Designing an antibody Fv against a phage protein

The phage protein target: MALTKINVEIFVEMYDCECCGAYDTVSVTDDKGNDWYYDGHFGGTNCPFPIKTYSIRETKKNARKWYRENGFDAKISVSDKRM

The starting VH and VL, each numbered sequentially: VH: DVQLQESGPSLVKPSQTLSLTCSVTGDSSRRESWSWIRKFPGNRLEYMGYVNYREETYYNPSLKSRISITRDTSKNQYYLDLNSVTTEDTATYYCANGNLDYWGQGTLVTVSA VL: DIVLTQSPATLSVTPGNSVSLSCRASQSVYSALHWYQQKSHESPRLLIKYATQSFSGIPSRFSGSGSGTDFTLSINSVETEDFGMYFCQQSYENPQTFGGGTKLEIK

Predicted structure:
Amino acid sequence: MALTKINVEIFVEMYDCECCGAYDTVSVTDDKGNDWYYDGHFGGTNCPFPIKTYSIRETKKNARKWYRENGFDAKISVSDKRM
Amino acid sequence: DVQLQESGPSLVKPSQTLSLTCSVTGDSSRRESWSWIRKFPGNRLEYMGYVNYREETYYNPSLKSRISITRDTSKNQYYLDLNSVTTEDTATYYCANGNLDYWGQGTLVTVSA
Amino acid sequence: DIVLTQSPATLSVTPGNSVSLSCRASQSVYSALHWYQQKSHESPRLLIKYATQSFSGIPSRFSGSGSGTDFTLSINSVETEDFGMYFCQQSYENPQTFGGGTKLEIK
């Protein structure tokens, strides 16, 4: 009935690789010990919900949807170090 | 790709502290949590706990008074200390990432007098 | 703690036949149920995440189904390389817990 609360952190960074150019990375961690990533250089991700580095609002929406489908009411904080 | 390798002694005497290291290579730029899991003889798996990028920890209540998980980010290494071991702590010990996608090869630790 | 009960404990199968392995949770874990294969002297290998999602590089003959308390791992047309132990694991609630395993062996 009531969803379990969970704290989620989304951390966005930009890396400027000398040989590769600049790309975004995203880390998602929660207080259950999950950690997921998105690697803009290779496009790899193990995150179960879509990450949109160009829209933090859309990324938070996707995260809340996924957590809700899995029994959690997510409180999401974002640290965007690109800004 | 991320690779994990457990290391430490294979034999520990009762009442001593079991100390293991997990060395992580590959993509070390991520803010991941790192977990320890053990497998007892007879194929029973037990989740032991994790340490996150903020050095916050979770410990399985079954081990809370005896377990410590720490990290050294500069070396990309993660440590398990289990105090006051008994023969019942004989197991294969694994490190893994926080969501258990990839695991180290495991190291067998035998606790024997 | 959430108890995961796997059945059967041992499953004997002739290669080429299909099998299903059961995992039952003592309370709902929603879809936070995962399946691992472990062969002798190897570390666990993730097969299925979140009940139904095939992990990268896993052969299509492995599939998962279920939600809540009842979960199934299906192996279509078992190959000789598939023999070994299979574990379910829940990540809904700490401590995370594992099932007791199902041994898949050649008939």
């Amino acid at each position: 009935m009531a969803l379990t609360k969970i704290n989620v952190e989304i951390f966005v960074e930009m890396y400027d690789c000398e040989c590769c150019g600049a790309y975004d990375t995203v880390s998602v961690t929660d207080d259950k010990g999950n950690d997921w990533y998105y690697d803009g250089h290779f496009g790899g991700t193990n995150c179960p919900f879509p990450i949109k580095t160009y829209s933090i609002r859309e990324t938070k929406k996707n995260a809340r949807k996924w957590y809700r489908e899995n029994g959690f009411d997510a409180k999401i904080s974002v640290s965007d170090k690109r800004m | 790709d991320v690779q994990l390798q457990e290391s430490g002694p294979s034999l520990v005497k009762p009442s001593q502290t079991l100390s293991l290291t997990c060395s992580v290579t590959g993509d070390s730029s991520r803010r991941e949590s790192w977990s320890w899991i053990r497998k007892f003889p007879g194929n029973r798996l037990e989740y032991m706990g994790y340490v996150n990028y903020r050095e916050e920890t979770y410990y399985n209540p079954s081990l809370k008074s005896r377990i410590s998980i720490t990290r050294d980010t500069s070396k990309n290494q993660y440590y398990l200390d289990l105090n006051s071991v008994t023969t019942e702590d004989t197991a294969t010990y694994y490190c893994a990432n926080g969501n258990l996608d990839y695991w180290g090869q495991g190291t067998l630790v035998t606790v024997s007098a | 703690d959430i108890v995961l009960t796997q059945s059967p404990a041992t499953l004997s199968v002739t290669p080429g036949n299909s099998v299903s392995l059961s995992c039952r949770a003592s309370q709902s874990v929603y879809s936070a149920l995962h399946w691992y294969q472990q062969k002798s002297h190897e570390s666990p290998r993730l097969l299925i995440k979140y009940a139904t999602q095939s992990f990268s590089g896993i052969p299509s003959r492995f599939s998962g189904s279920g939600s809540g308390t009842d979960f199934t791992l299906s192996i279509n047309s078992v190959e000789t390389e598939d023999f070994g132990m299979y574990f379910c694991q829940q990540s809904y609630e700490n401590p995370q817990t594992f099932g007791g395993g199902t041994k898949l062996e050649i008939k």

All structures and binding effects described here come from a prediction model, and none from laboratory measurement.

What does VH R30Y do to CDR-H1, where the arginine only grazes target S27? The calculation disfavors it, and the starting design stays. The variant has no reliably predicted placement, so contacts cannot explain the result.

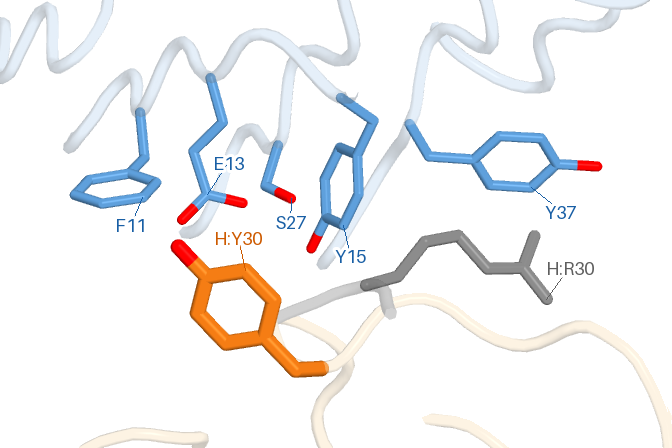
VH R30Y overlaid on the earlier pose near target F11, E13, Y15, S27 and Y37, with the old side chain gray, the new one orange and target residues blue. Only one of the repeated predictions is pictured each time, with dashes for its possible hydrogen bonds; some don't hold up in repeat predictions, and the text doesn't count them.

What if the first trial's position takes proline, combining VH R30P with VH E32A and VL Y92F? VH E32 lies against target D35, while VL Y92, in CDR-L3, touches target F72 and bonds through its backbone to target K32. This trial comes out ahead in the prediction, and all three mutations carry forward. The proline and alanine make only light contact, the phenylalanine keeps F72 but loses the backbone bond, and VH S29 reaches target Y37. Removing repulsion between two acids may help, though no mutation is isolated.

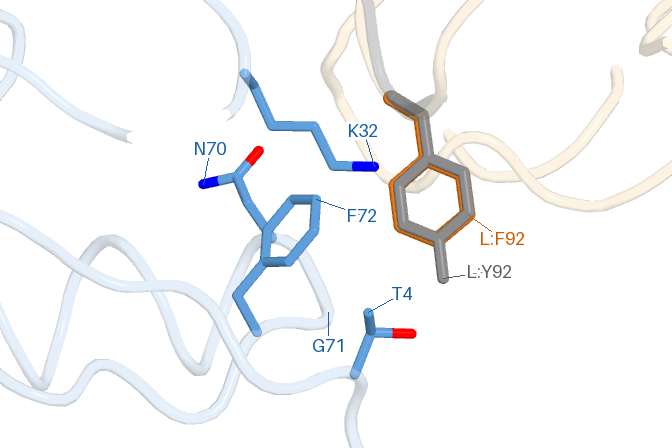
VL Y92F beside target K32, N70, G71 and F72.

How do VL S31A, Y50L and N94H fare together? The serine brushes target N70, the CDR-L2 tyrosine rests against target W36 and W66, and the asparagine skims target K32. The variant is a far poorer predicted binder and is dropped. Its position on the target is uncertain, so losing the aromatic ring beside the tryptophans is only a possible cause.

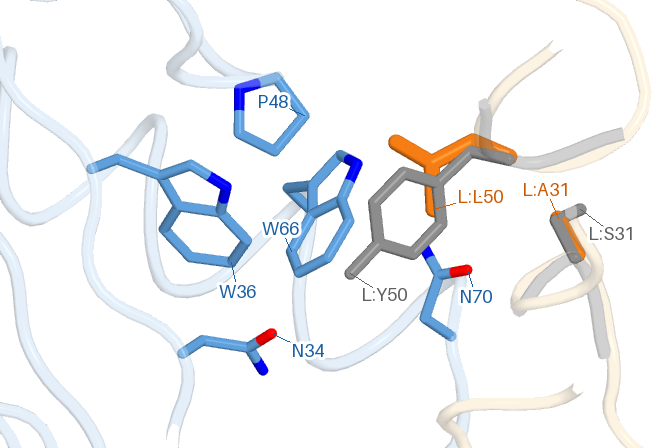
VL Y50L and S31A overlaid on the earlier pose near target W36, W66 and N70.

What about VL E93G, at a CDR-L3 glutamate that hardly meets target K32? It is predicted to stabilize the complex and joins the best design so far. The backbones of VL G93 and F92 and the side chain of VL N94 now hydrogen-bond to K32, and VL F92 reaches target G71, although CDR-H1 loses contact with target S27 and Y37. Glycine's flexibility probably lets the loop settle around the lysine.

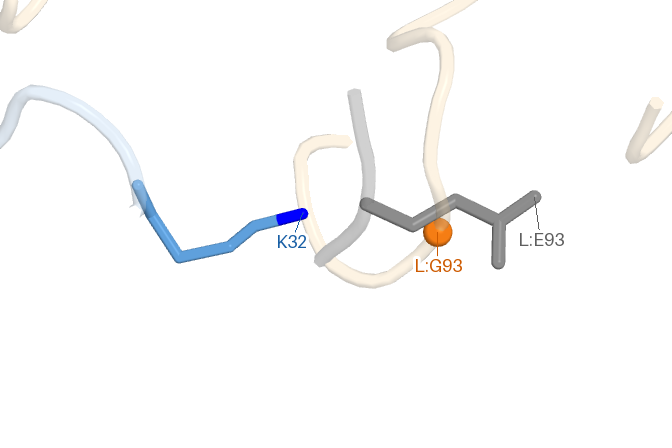
VL E93G beside target K32.

Where do VH S29Y, VL Y30H and VL F92Y lead? The serine lightly touches target S27 and D35, the tyrosine covers target N70 and G71, and the phenylalanine covers G71 and F72. The combination underperforms in silico and is set aside. Both VL replacements keep their partners, and VH Y29 adds target Y37, so the contacts offer no clear explanation.

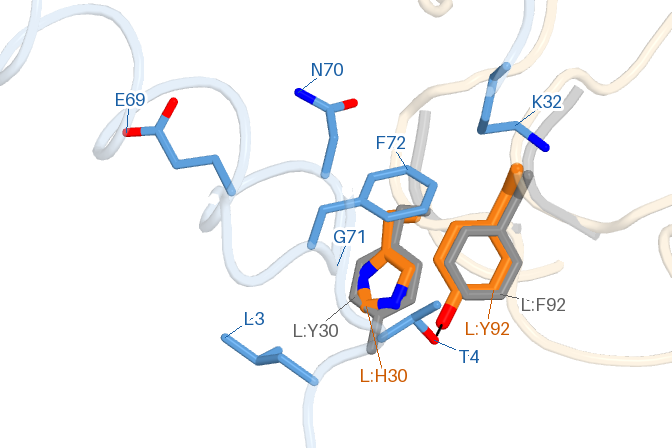
VL F92Y and Y30H near target K32, N70, G71 and F72.

What follows from VH Y50I, where a CDR-H2 tyrosine bonds to the backbone of target D31 and lies along target K32 and G33? The calculation strongly disfavors it, so tyrosine stays. Isoleucine scarcely reaches those neighbors, and the binder shifts. This turn in the target seems to need both the ring's reach and its hydroxyl.

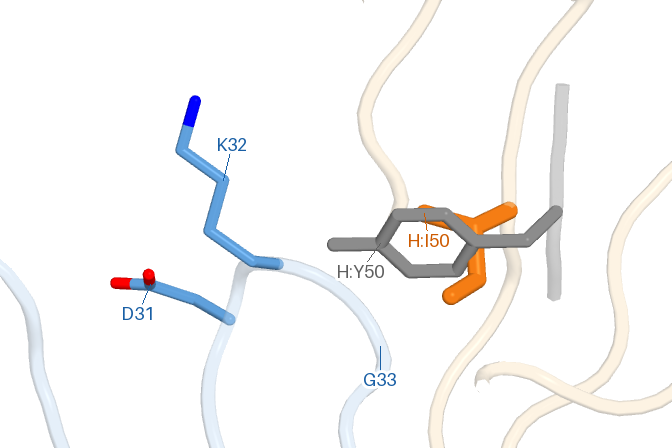
VH Y50I beside target D31, K32 and G33.

How does CDR-H3 respond to VH G98D, at a glycine just touching target G33? The variant falls far behind in the prediction and is discarded. No dependable pose emerges, but a side chain here may crowd the interface, and an acid could also repel nearby target D35.

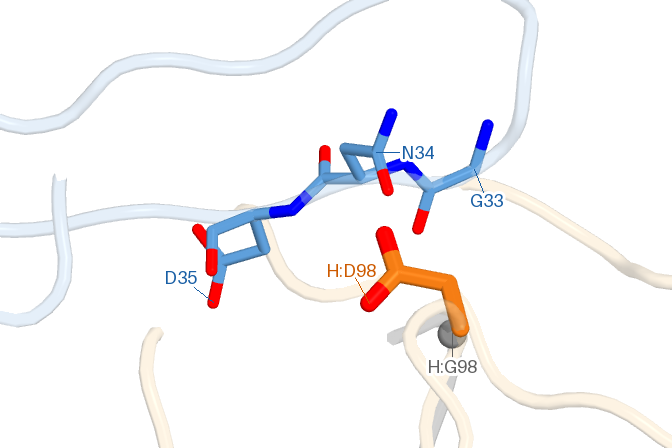
VH G98D overlaid on the earlier pose near target G33, N34 and D35.

What does VL F92H do alone, replacing the ring against target G71 and F72? It is predicted to destabilize the complex, and phenylalanine remains. Histidine keeps F72 and bonds to the backbone of target N70, but G71 contact fades and VL S91 loses its backbone bond to target K32. The site appears to prefer a nonpolar ring to an extra polar bond.

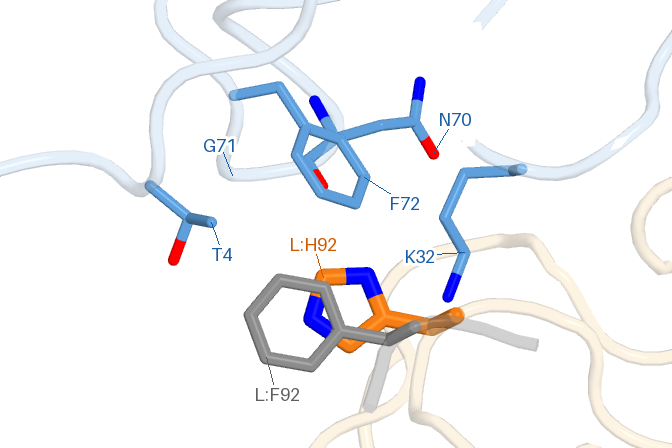
VL F92H beside target K32, N70, G71 and F72.

And VH N99G, which removes a CDR-H3 side chain bonded to the backbone of target D35? This is a poorer predicted binder and is not kept. Glycine makes a backbone-to-backbone bond with target G33, while VH S33 loses contact there. The new bond apparently cannot replace the asparagine's hold on the target strand.

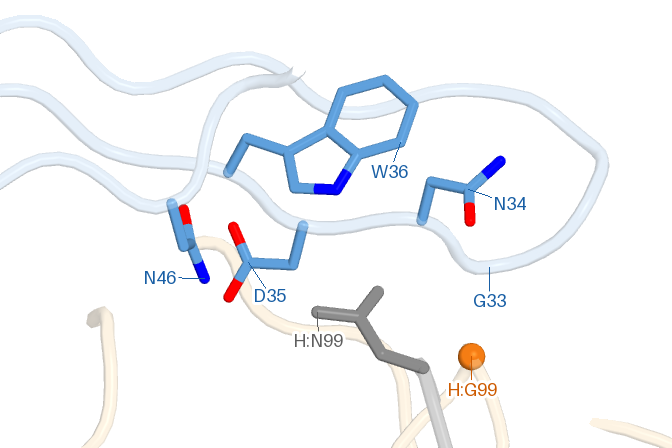
VH N99G near target G33, N34, D35 and W36.

What comes of VL A32L, S54L and N94D? The CDR-L1 alanine just reaches target N70, the serine has no lasting target contact, and the asparagine hydrogen-bonds to target K32. The calculation favors the set, which becomes the best design so far. VL L32 fits against target W66 and N70, VL D94 forms a salt bridge with K32, and VL L54 stays out of contact. VL S31 also gains a backbone bond to N70. Filling space beside the helix and pairing charges are both plausible contributors.

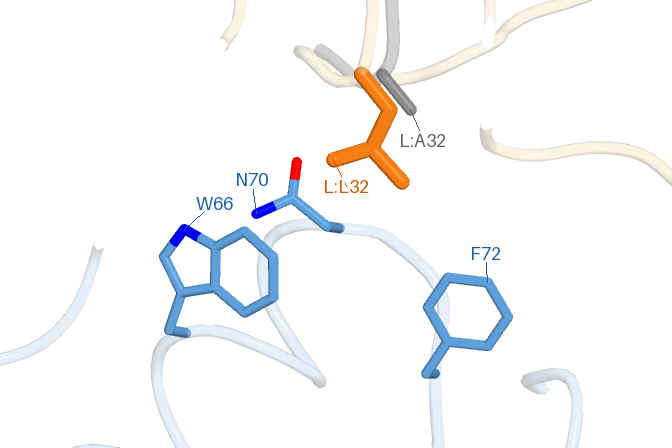
VL A32L beside target W66, N70 and F72.

How does the design take VH D101Y, VL Y30V and VL L32T? The aspartate grazes target N46, while the tyrosine covers target N70 and G71 and the leucine meets W66 and N70. It underperforms in silico, so none is adopted. VH Y101 bonds to target W36 and contacts N46, but VL Y50 loses its hold on target W36 and P48. The valine misses G71 and the threonine misses W66, suggesting that these smaller side chains cover the helix too thinly.

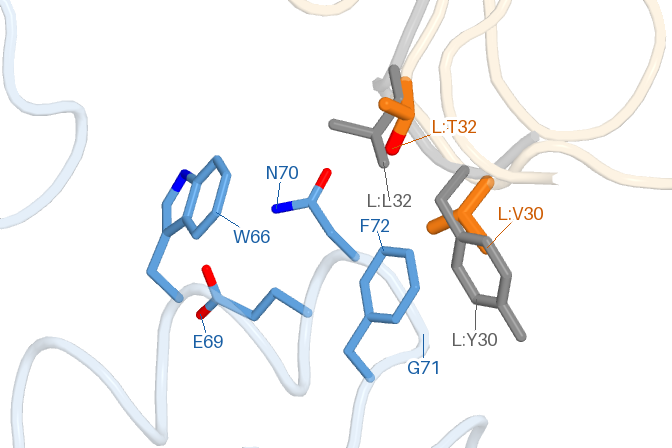
VL Y30V and L32T near target W66, N70, G71 and F72.

What happens with VH R31K, VH A32L and VL F92Y? The arginine touches target F11 and forms a salt bridge with target E13, the alanine skims target D35, and the phenylalanine spans target G71 and F72. The trial comes out behind in the prediction and is dropped. Lysine preserves the arginine's contacts and leucine leans on D35, but tyrosine loses G71. That fits a preference for phenylalanine without establishing the cause.

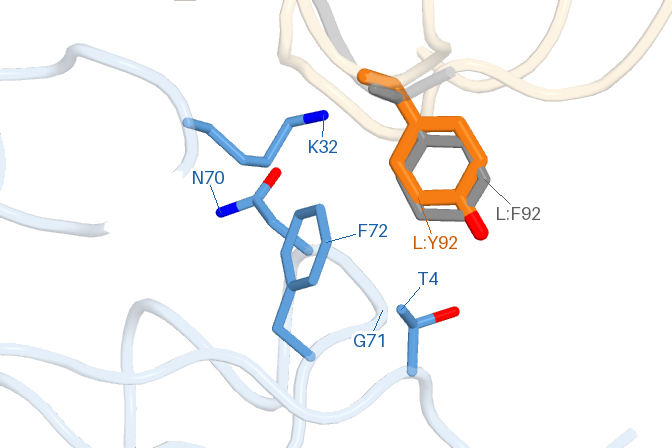
VL F92Y near target K32, N70, G71 and F72.

What is the effect of VH Y53E, VH Y102M and VL L32I? In CDR-H2, Y53 bonds to target E9 and lies over target F11 and T29. VH Y102 has no steady partner, and the leucine meets target W66 and N70. The set is predicted to destabilize the complex greatly and is discarded. The glutamate gives up the ring's contacts and puts negative charge beside E9, a likely penalty. Methionine stays out of contact, while isoleucine trades W66 for target F72.

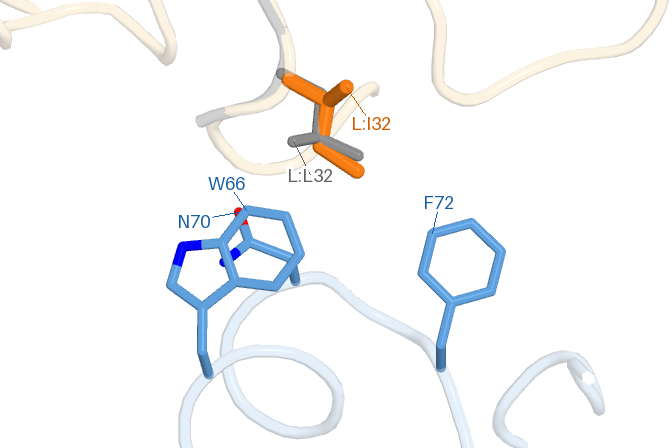
VL L32I beside target W66, N70 and F72.

What about VH G98T, VL Y50M and VL F92N? The glycine brushes target G33 and D35, the tyrosine bonds to target W36 and touches P48 and W66, and the phenylalanine covers target G71 and F72. The variant underperforms badly in silico and is not kept. Threonine presses against G33, methionine retains only W66, and asparagine exchanges the ring's contacts for a bond to target N70's backbone. Lost aromatic surface and crowding could each contribute.

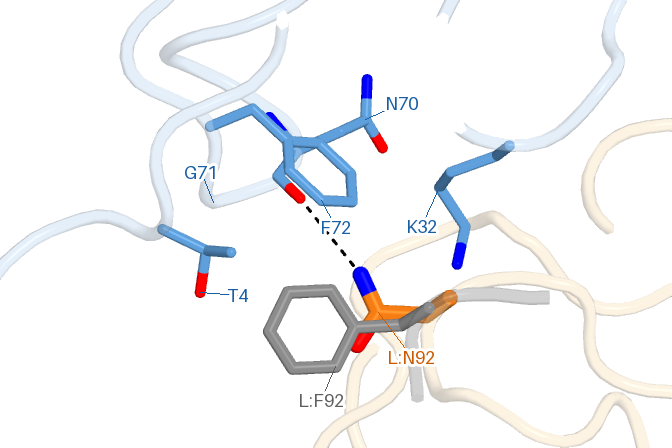
VL F92N near target K32, N70, G71 and F72.

How does VH R54V fare, replacing a CDR-H2 arginine in a salt bridge with target E9? The prediction is essentially unchanged, and arginine stays. Valine makes no lasting contact, so the bridge seems to add little, perhaps because water competes for these charges.

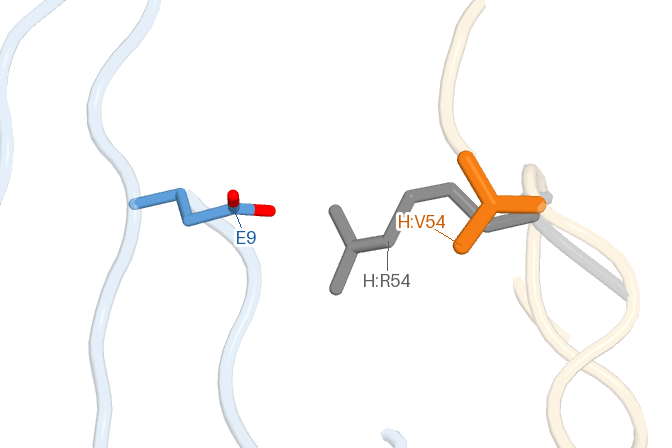
VH R54V beside target E9.

The best design overall carries VH R30P and E32A with VL A32L, S54L, Y92F, E93G and N94D. It is a far better predicted binder than the start, with a confidently modelled interface.

Its sequence: VH: DVQLQESGPSLVKPSQTLSLTCSVTGDSSPRASWSWIRKFPGNRLEYMGYVNYREETYYNPSLKSRISITRDTSKNQYYLDLNSVTTEDTATYYCANGNLDYWGQGTLVTVSA VL: DIVLTQSPATLSVTPGNSVSLSCRASQSVYSLLHWYQQKSHESPRLLIKYATQLFSGIPSRFSGSGSGTDFTLSINSVETEDFGMYFCQQSFGDPQTFGGGTKLEIK

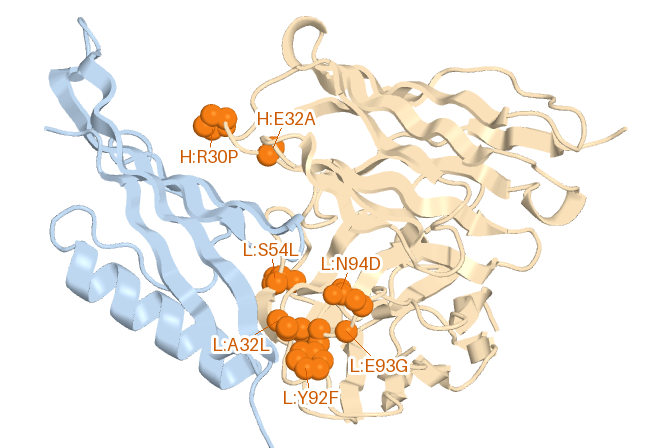
The final complex, with the target pale blue, the binder pale orange and side chains that differ from the start as orange spheres.

For this target, the predictions favor surrounding the D31 to D35 stretch with tyrosine at VH 50, glycine at VH 98 and asparagine at VH 99. Around target K32 and F72, they favor phenylalanine at VL 92 and flexible glycine at VL 93. Evidence from combined mutations also supports aspartate at VL 94 facing K32, leucine at VL 32 against target W66, and tyrosines at VL 30, VL 50 and VH 53. VH R31 pairs with target E13 in the model, while the VH R54 salt bridge appears dispensable.

The predictions argue against replacing those aromatic rings with smaller side chains, adding polarity at VL 92, putting a side chain at VH 98, or placing acids beside target E9 and D35.